# Shaping a minibinder against a DUF3421 domain

Picture a tyrosine on a surface loop, with a glycine and a phenylalanine just after it and nonpolar side chains nearby. It belongs to our target, a bacterial DUF3421 domain-containing protein. Facing it is a 64-residue, three-helix minibinder. Nothing here is measured in a lab: the structures come from a prediction model, and so does the verdict on each effect.

Here is the target: MWKLSTDICIAMDSPVAGYENNAPGTNKTIPLYIARAKFNGGIHPGKLVYGFGMHIPWGGAEHVCREFEVYVGPVKWVRVKGHEIPLGAVQAGREVDGKLLYVARANFPNGLFLGKAGTHLRKGGSISYQGKEWDVDDYEVLVAE

And here is our starting binder: QAFLFSAGSYEEMMKSPYFREAAEFFARLYKEDLEAGTLPEDERILYQNAYDFYSDYLEEMANQ

Predicted structure:
Amino acid sequence: MWKLSTDICIAMDSPVAGYENNAPGTNKTIPLYIARAKFNGGIHPGKLVYGFGMHIPWGGAEHVCREFEVYVGPVKWVRVKGHEIPLGAVQAGREVDGKLLYVARANFPNGLFLGKAGTHLRKGGSISYQGKEWDVDDYEVLVAE
Amino acid sequence: QAFLFSAGSYEEMMKSPYFREAAEFFARLYKEDLEAGTLPEDERILYQNAYDFYSDYLEEMANQ
């Protein structure tokens, strides 16, 4: 389910889960992958761009992580609102205090971005892009098939 | 094996042999997936975008 990886370590079963239009410096649509990394004593899911790094939302900012695990396997998304966590949600990580984190995906005008969900988060979910953390209350959660 | 690579720009990424290898792998893999017709409809656009991205990168590398 989770394989230790780097920016360019390829897992054949790594699903394409999102995209970013007009990525900085390219004017191309880049694919996004699901990953998680250790951060501040916890494990946080987020987005991976092969070649650009793995990114997580935390503390109002977007953070690059150099070591991470890539999600490999099937994807199923359940749309939720607020702090709802659907039955069968993949437990992707936890905060330093043990609060569980799940994989979130949210639609924005410029892309479909990966991040984290948790009942303790301000709006339920958050994603990172353009250097910032963005709180979301209408998003999708990764569930086990 | 684990690699650490983080490009600050598309130009930096284009210079990396590590990214070129990834692009070759993913372009081939996604082309096969798209041609097989087995992708769920809502996933097809994600894989088409991914294929286009890696394929365009490889074409640009070949023209240098």

Each step changes the parent, the best design so far, and is compared with it. Residues belong to the binder unless I assign them to the target.

## F3Q + Y18H + Y54V

Predicted affinity falls sharply, and no reliable pose emerges. In the parent, F3 on the N-terminal loop rests on target I8, while Y54 in helix 3 covers target P31 and hydrogen-bonds to target Y33. Valine cannot make that bond, a plausible contributor. Y18 has no lasting contact to lose.

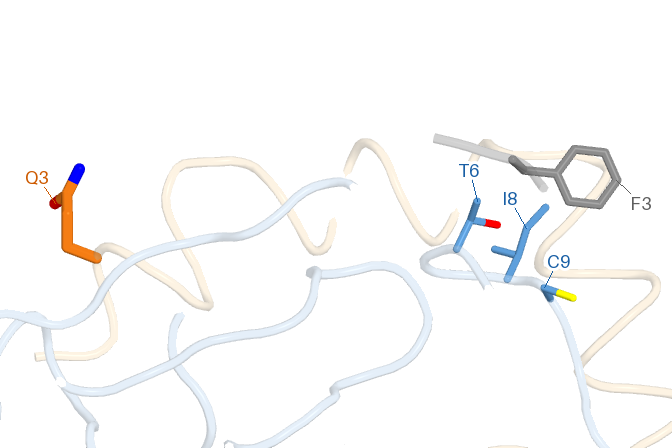
F3Q on the parent's pose near target T6, I8 and C9, with the old side chain gray, the new one orange and target residues blue. Dashes in these pictures mark polar contacts in a single prediction; the description keeps to bonds found in a majority of the models.

## F3S + F26M + Y47I

Computed binding goes far down, and the binder docks differently. Position 3 leaves target I8, while M26 keeps target I10 and Y50. Y47 in helix 3 lies against target V16 and hydrogen-bonds to its backbone; isoleucine, lacking a hydroxyl, only grazes it.

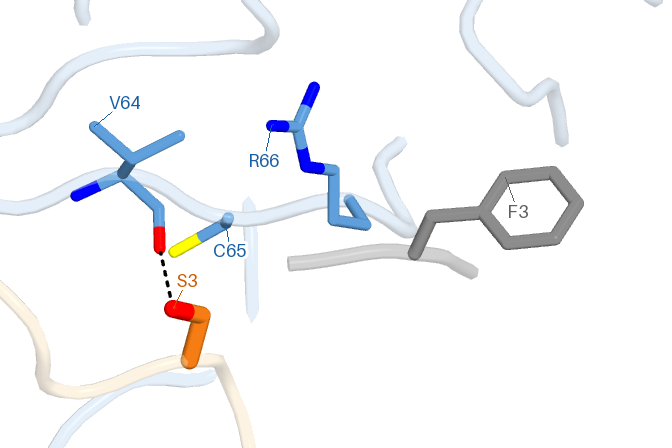
F3S by target V64, C65 and R66, with the parent laid onto the new pose.

## Q1M + A7M + Y18W + Y47F

Here predicted affinity falls steeply. F47 still meets target V16 but cannot donate the hydrogen bond, and A50 loses that valine. Position 7 gives up its backbone bond to target G51. W18 gains target I8, apparently too little compensation, and M1 stays unengaged.

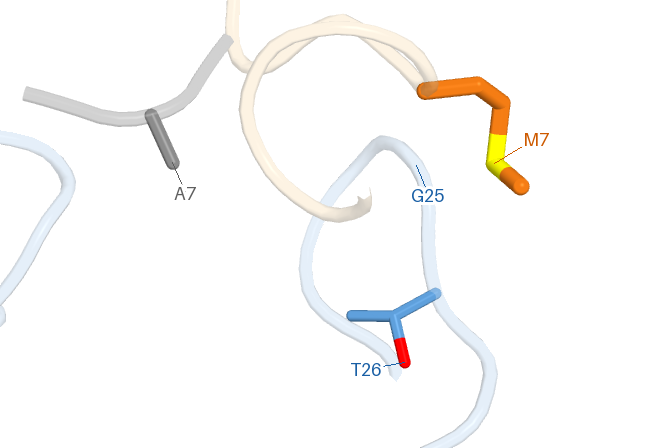
A7M near target G25 and T26, with the parent overlaid on the new pose.

## L4F + F25R + E43K + F53M

Computed binding goes down heavily, in a different pose. F53's ring in helix 3 spans target K28, I30 and P31; methionine ends up on target T26 and F52. R25 trades target M12 for I8, while F4 and K43 find target H63 and V16, respectively.

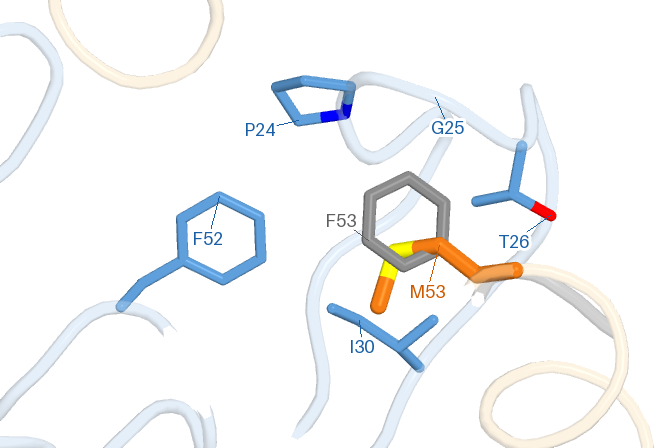
F53M among target T26, I30 and F52, with the parent placed on the new pose.

## S6T + E21V + F26M

Predicted affinity holds about level, so we keep the parent. T6 loses the hydrogen bond to target F52's backbone, and V21 brushes target I8. In helix 2, M26 retains target Y50, suggesting that a flexible hydrophobic chain can replace the ring.

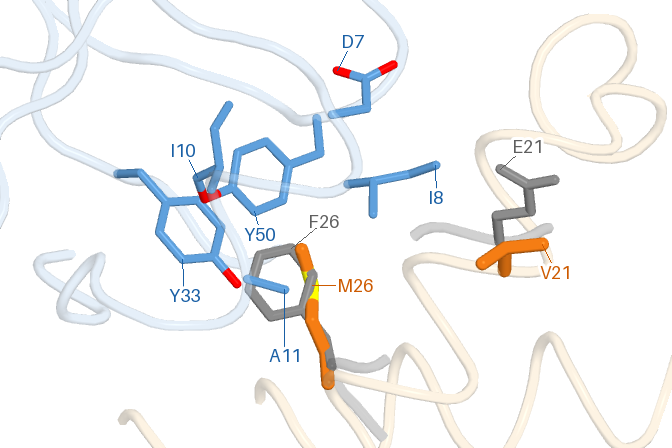
F26M and E21V beside target I8, I10, A11 and Y50.

## S6M + F25M + Y47F + A50L

Computed binding goes down drastically, with no dependable pose. The hydroxyls at 6 and 47 disappear, as does the ring on target M12. A50 sits against target V16 and P31, where leucine may simply be too large.

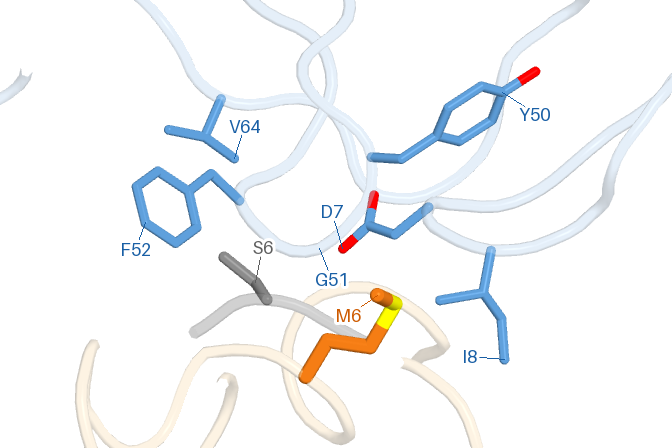
S6M on the parent's pose, near target Y50, G51 and F52.

## F3A + Y10F + F26L + E60D

Predicted affinity falls. A3 lets go of target I8, and the shorter D60 loses the salt bridge to target K28. Those losses may outweigh the repacking of F10, in helix 1, onto target I30 and F52, and of L26 onto target M12.

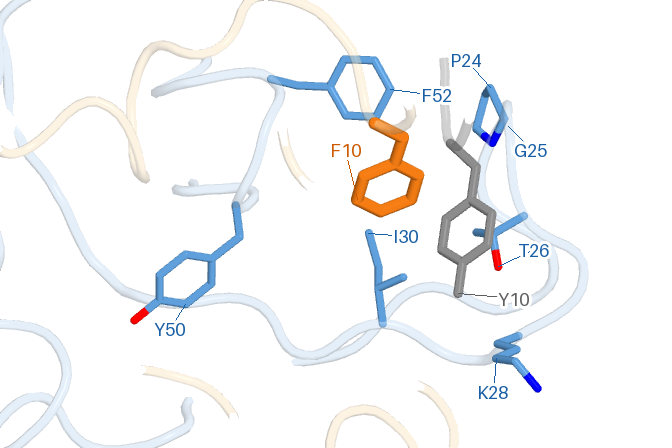
Y10F with target G25, T26, I30 and F52.

## F3S + F25I + Y47V + F53E

We see predicted affinity fall a long way, leaving no trustworthy pose. Four interface rings go at once, so blame is hard to assign. Glutamate at 53 might complement target K28, but is poorly suited to nonpolar target I30 and P31.

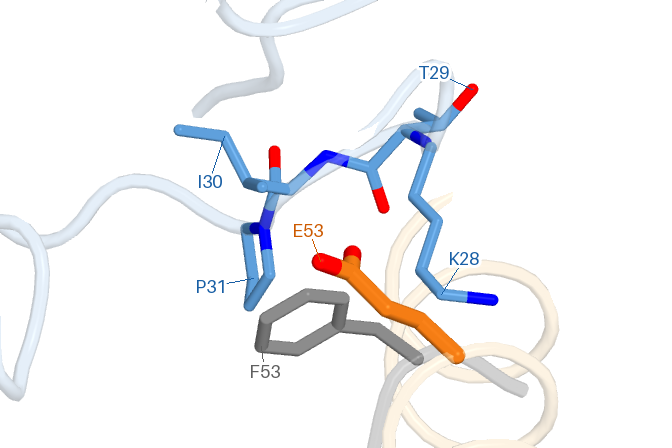
F53E on the parent's pose, facing target K28, I30 and P31.

## A2L + F5H + F53T

Computed binding goes sharply down as the pose shifts. T53 retains only target I30, probably too small to span the patch. H5 moves from target I8 and G51 to V64, L2 makes only glancing contact, and F19 loses target Y50.

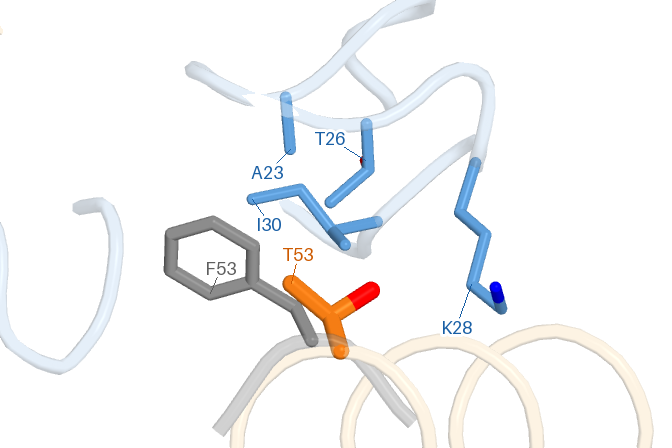
F53T near target K28 and I30, with the parent laid onto the new pose.

## M13I + F26L + N49L + F53Y

Predicted affinity rises, and this becomes the parent. Y53 preserves the ring over target K28, I30 and P31. L49 reaches target Y19 as well as T29, and I13 adds target G51 to F52. Y10 gains a hydrogen bond to target T26, though L26's contacts loosen. Broader nonpolar packing may explain the gain, but no change is isolated.

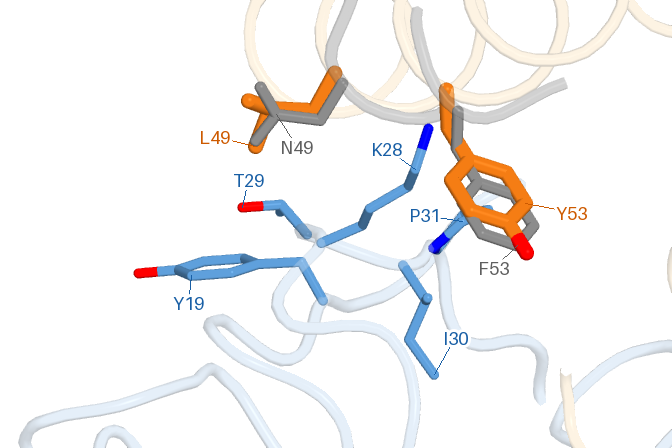
F53Y and N49L along target Y19, K28, T29, I30 and P31.

## S6R + A22I + F25L + D56Y

Computed binding goes down severely. R6 forms a salt bridge with target D13, but in a shifted pose. Position 22 leaves target Y50, Y10 loses its bond to target T26 and its contact with target F52, and E60's salt bridge breaks. L25 gains target I8 and Y56 rests on target K28, so new contacts alone guarantee little.

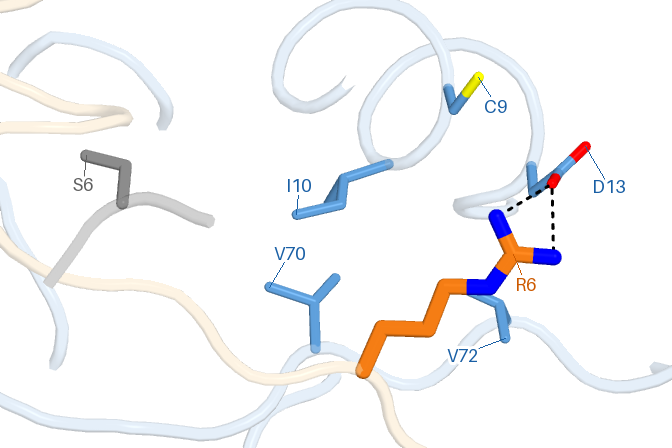
S6R by target I10, D13, V70 and V72, with the parent overlaid on the new pose.

## A2L + Y10R + L29P + L49H

Predicted affinity falls, and the pose moves. R10 keeps target F52 but loses G25 and T26, while Y53 slips off target K28. H49 retains leucine's partners, and L2 has none. Proline at 29 may also distort helix 2, since it lacks a backbone NH.

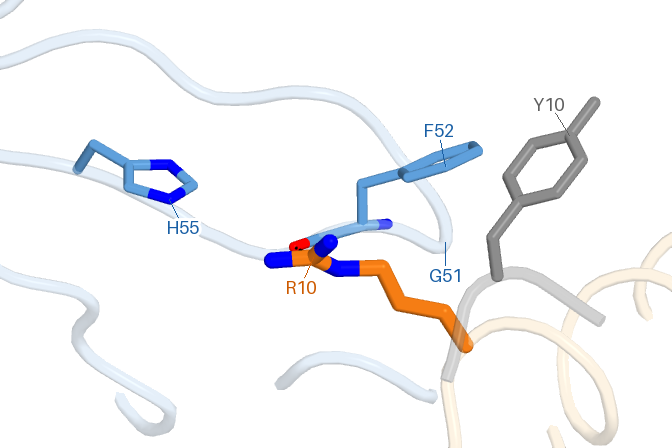
Y10R near target G51, F52 and H55, with the parent placed on the new pose.

## I13W + Y18R + L46I

Computed binding goes down. W13 exchanges target F52 for I8, R18 loses target I8, and Y10 parts from target T26. L46 in helix 3 lies along target V16 through Y19; isoleucine, branching nearer the backbone, trades that tyrosine for target L112. Shape may matter as much as hydrophobicity.

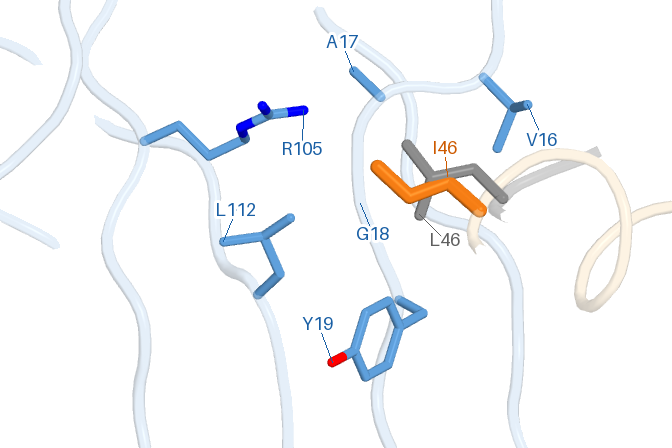
L46I against target V16, A17, G18, Y19 and L112.

## Q1N + A2F + S9E + F19Y

Computed binding goes up, giving us a new parent. In a shifted pose, Y19 in helix 2 contacts target G51 alongside Y50. L4 gains target E62, M14 gains target F52, and Y10 swaps target T26 for P24. N1 and F2 merely skim the surface and E9 has no steady partner, so the benefit may be largely indirect.

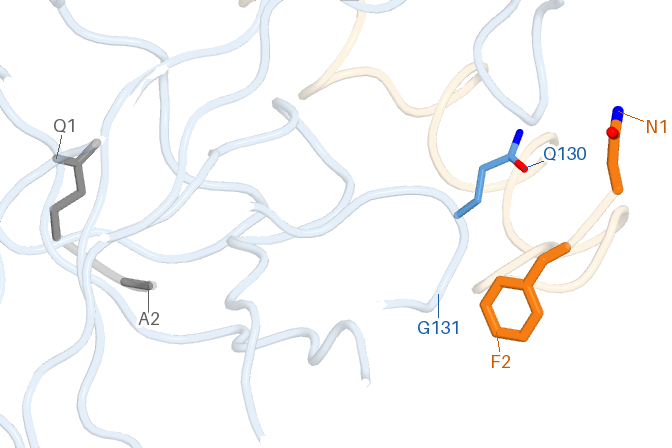
Q1N and A2F near target Q130 and G131, with the parent laid onto the new pose.

## N1Q + A22R + F25Y + Y53M

Predicted affinity falls dramatically, with the binder docked another way. R22 abandons target Y50 for a salt bridge with target D13, and Q1 makes a backbone bond to target V72. Y25 loses target A11 and M12, and M53 loses target K28 and I30. Once more, removing the ring at 53 accompanies a displaced binder.

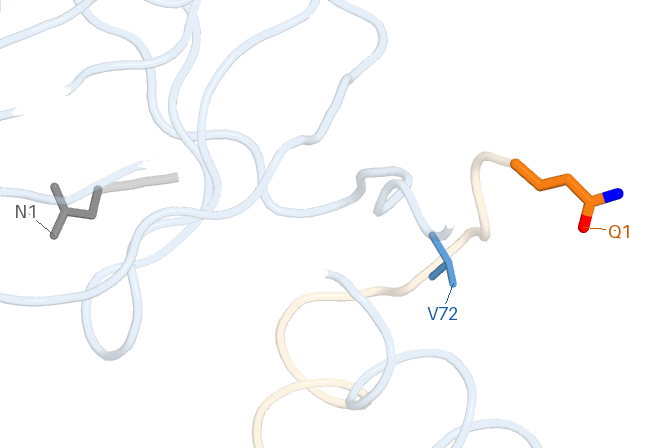
N1Q beside target V72, with the parent overlaid on the new pose.

## F3Y + A22G + F25E

Predicted affinity rises, and we carry all three forward. Y3 moves from target P24 to Q130, and E25 still touches target M12. Y19 gains a backbone hydrogen bond with target Y50, perhaps because G22 allows a closer approach. On the loop, L4 gains target H55 and F5 gains target V64.

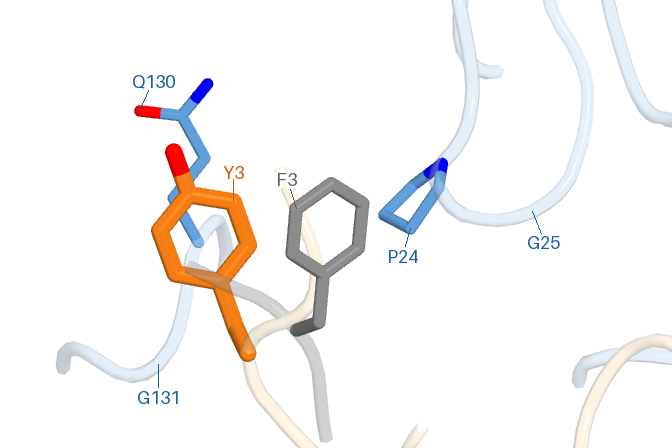
F3Y among target P24, G25, Q130 and G131.

## E9M + Y19I + L46V + Y57W

Computed binding goes far down, and the pose shifts. I19 still touches target Y50 but loses the hydrogen bond and target G51. The loop releases target Q130, E62 and V64. V46 keeps leucine's partners, and neither M9 nor W57 engages. The contacts point toward position 19, without proving it.

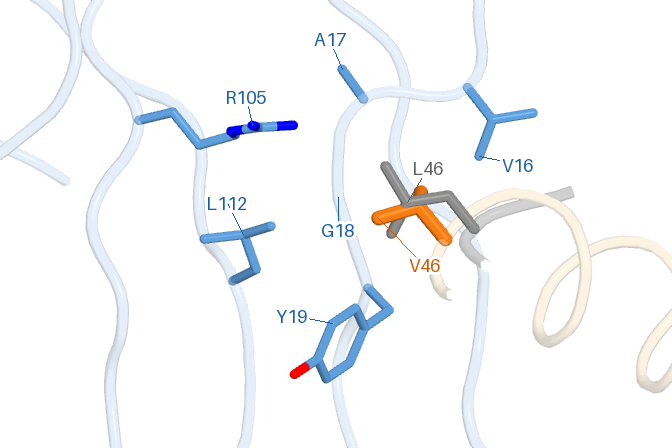
L46V against target V16, A17, G18 and Y19.

## What this target wants

Our best design combines M13I + F26L + N49L + F53Y, then Q1N + A2F + S9E + F19Y, then F3Y + A22G + F25E. Its predicted affinity is far above the start's, with a confidently modelled interface.

Its sequence is: NFYLFSAGEYEEIMKSPYYREGAEELARLYKEDLEAGTLPEDERILYQLAYDYYSDYLEEMANQ

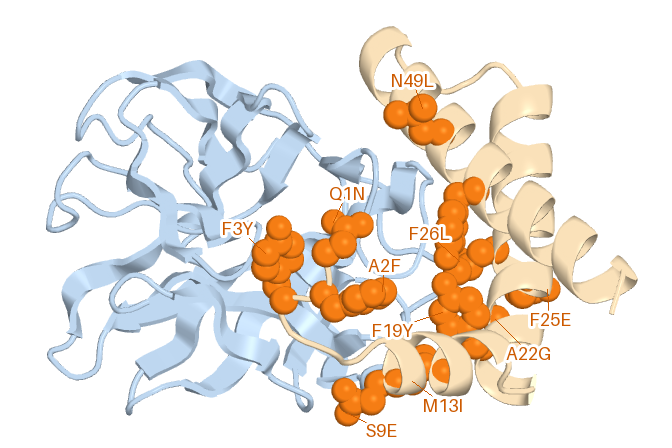
The final complex, with the target pale blue, the binder pale orange and side chains that differ from the start as orange spheres.

Because changes come in groups, these preferences are inferences. Along helix 3, the predictions favor leucines at 46 and 49 against target Y19, a small residue at 50, and an aromatic ring at 53 over target K28, I30 and P31. Keep tyrosines at 47, for target V16's backbone, and at 54, for target Y33, with glutamate at 60 reaching target K28.

Around target Y50, G51 and F52, they favor tyrosines at 10 and 19, isoleucine at 13, a tiny residue at 22 and a hydrophobic chain at 26. Position 25 need not be aromatic. The loop fares best with Y3, L4 and F5 lying across target Q130, H55 and V64.

Avoid stripping the rings from 3, 19, 47 or 53, crowding 22 or 50, and putting proline in helix 2. And be wary of a new salt bridge to target D13: here it comes with a displaced binder and much weaker predicted binding.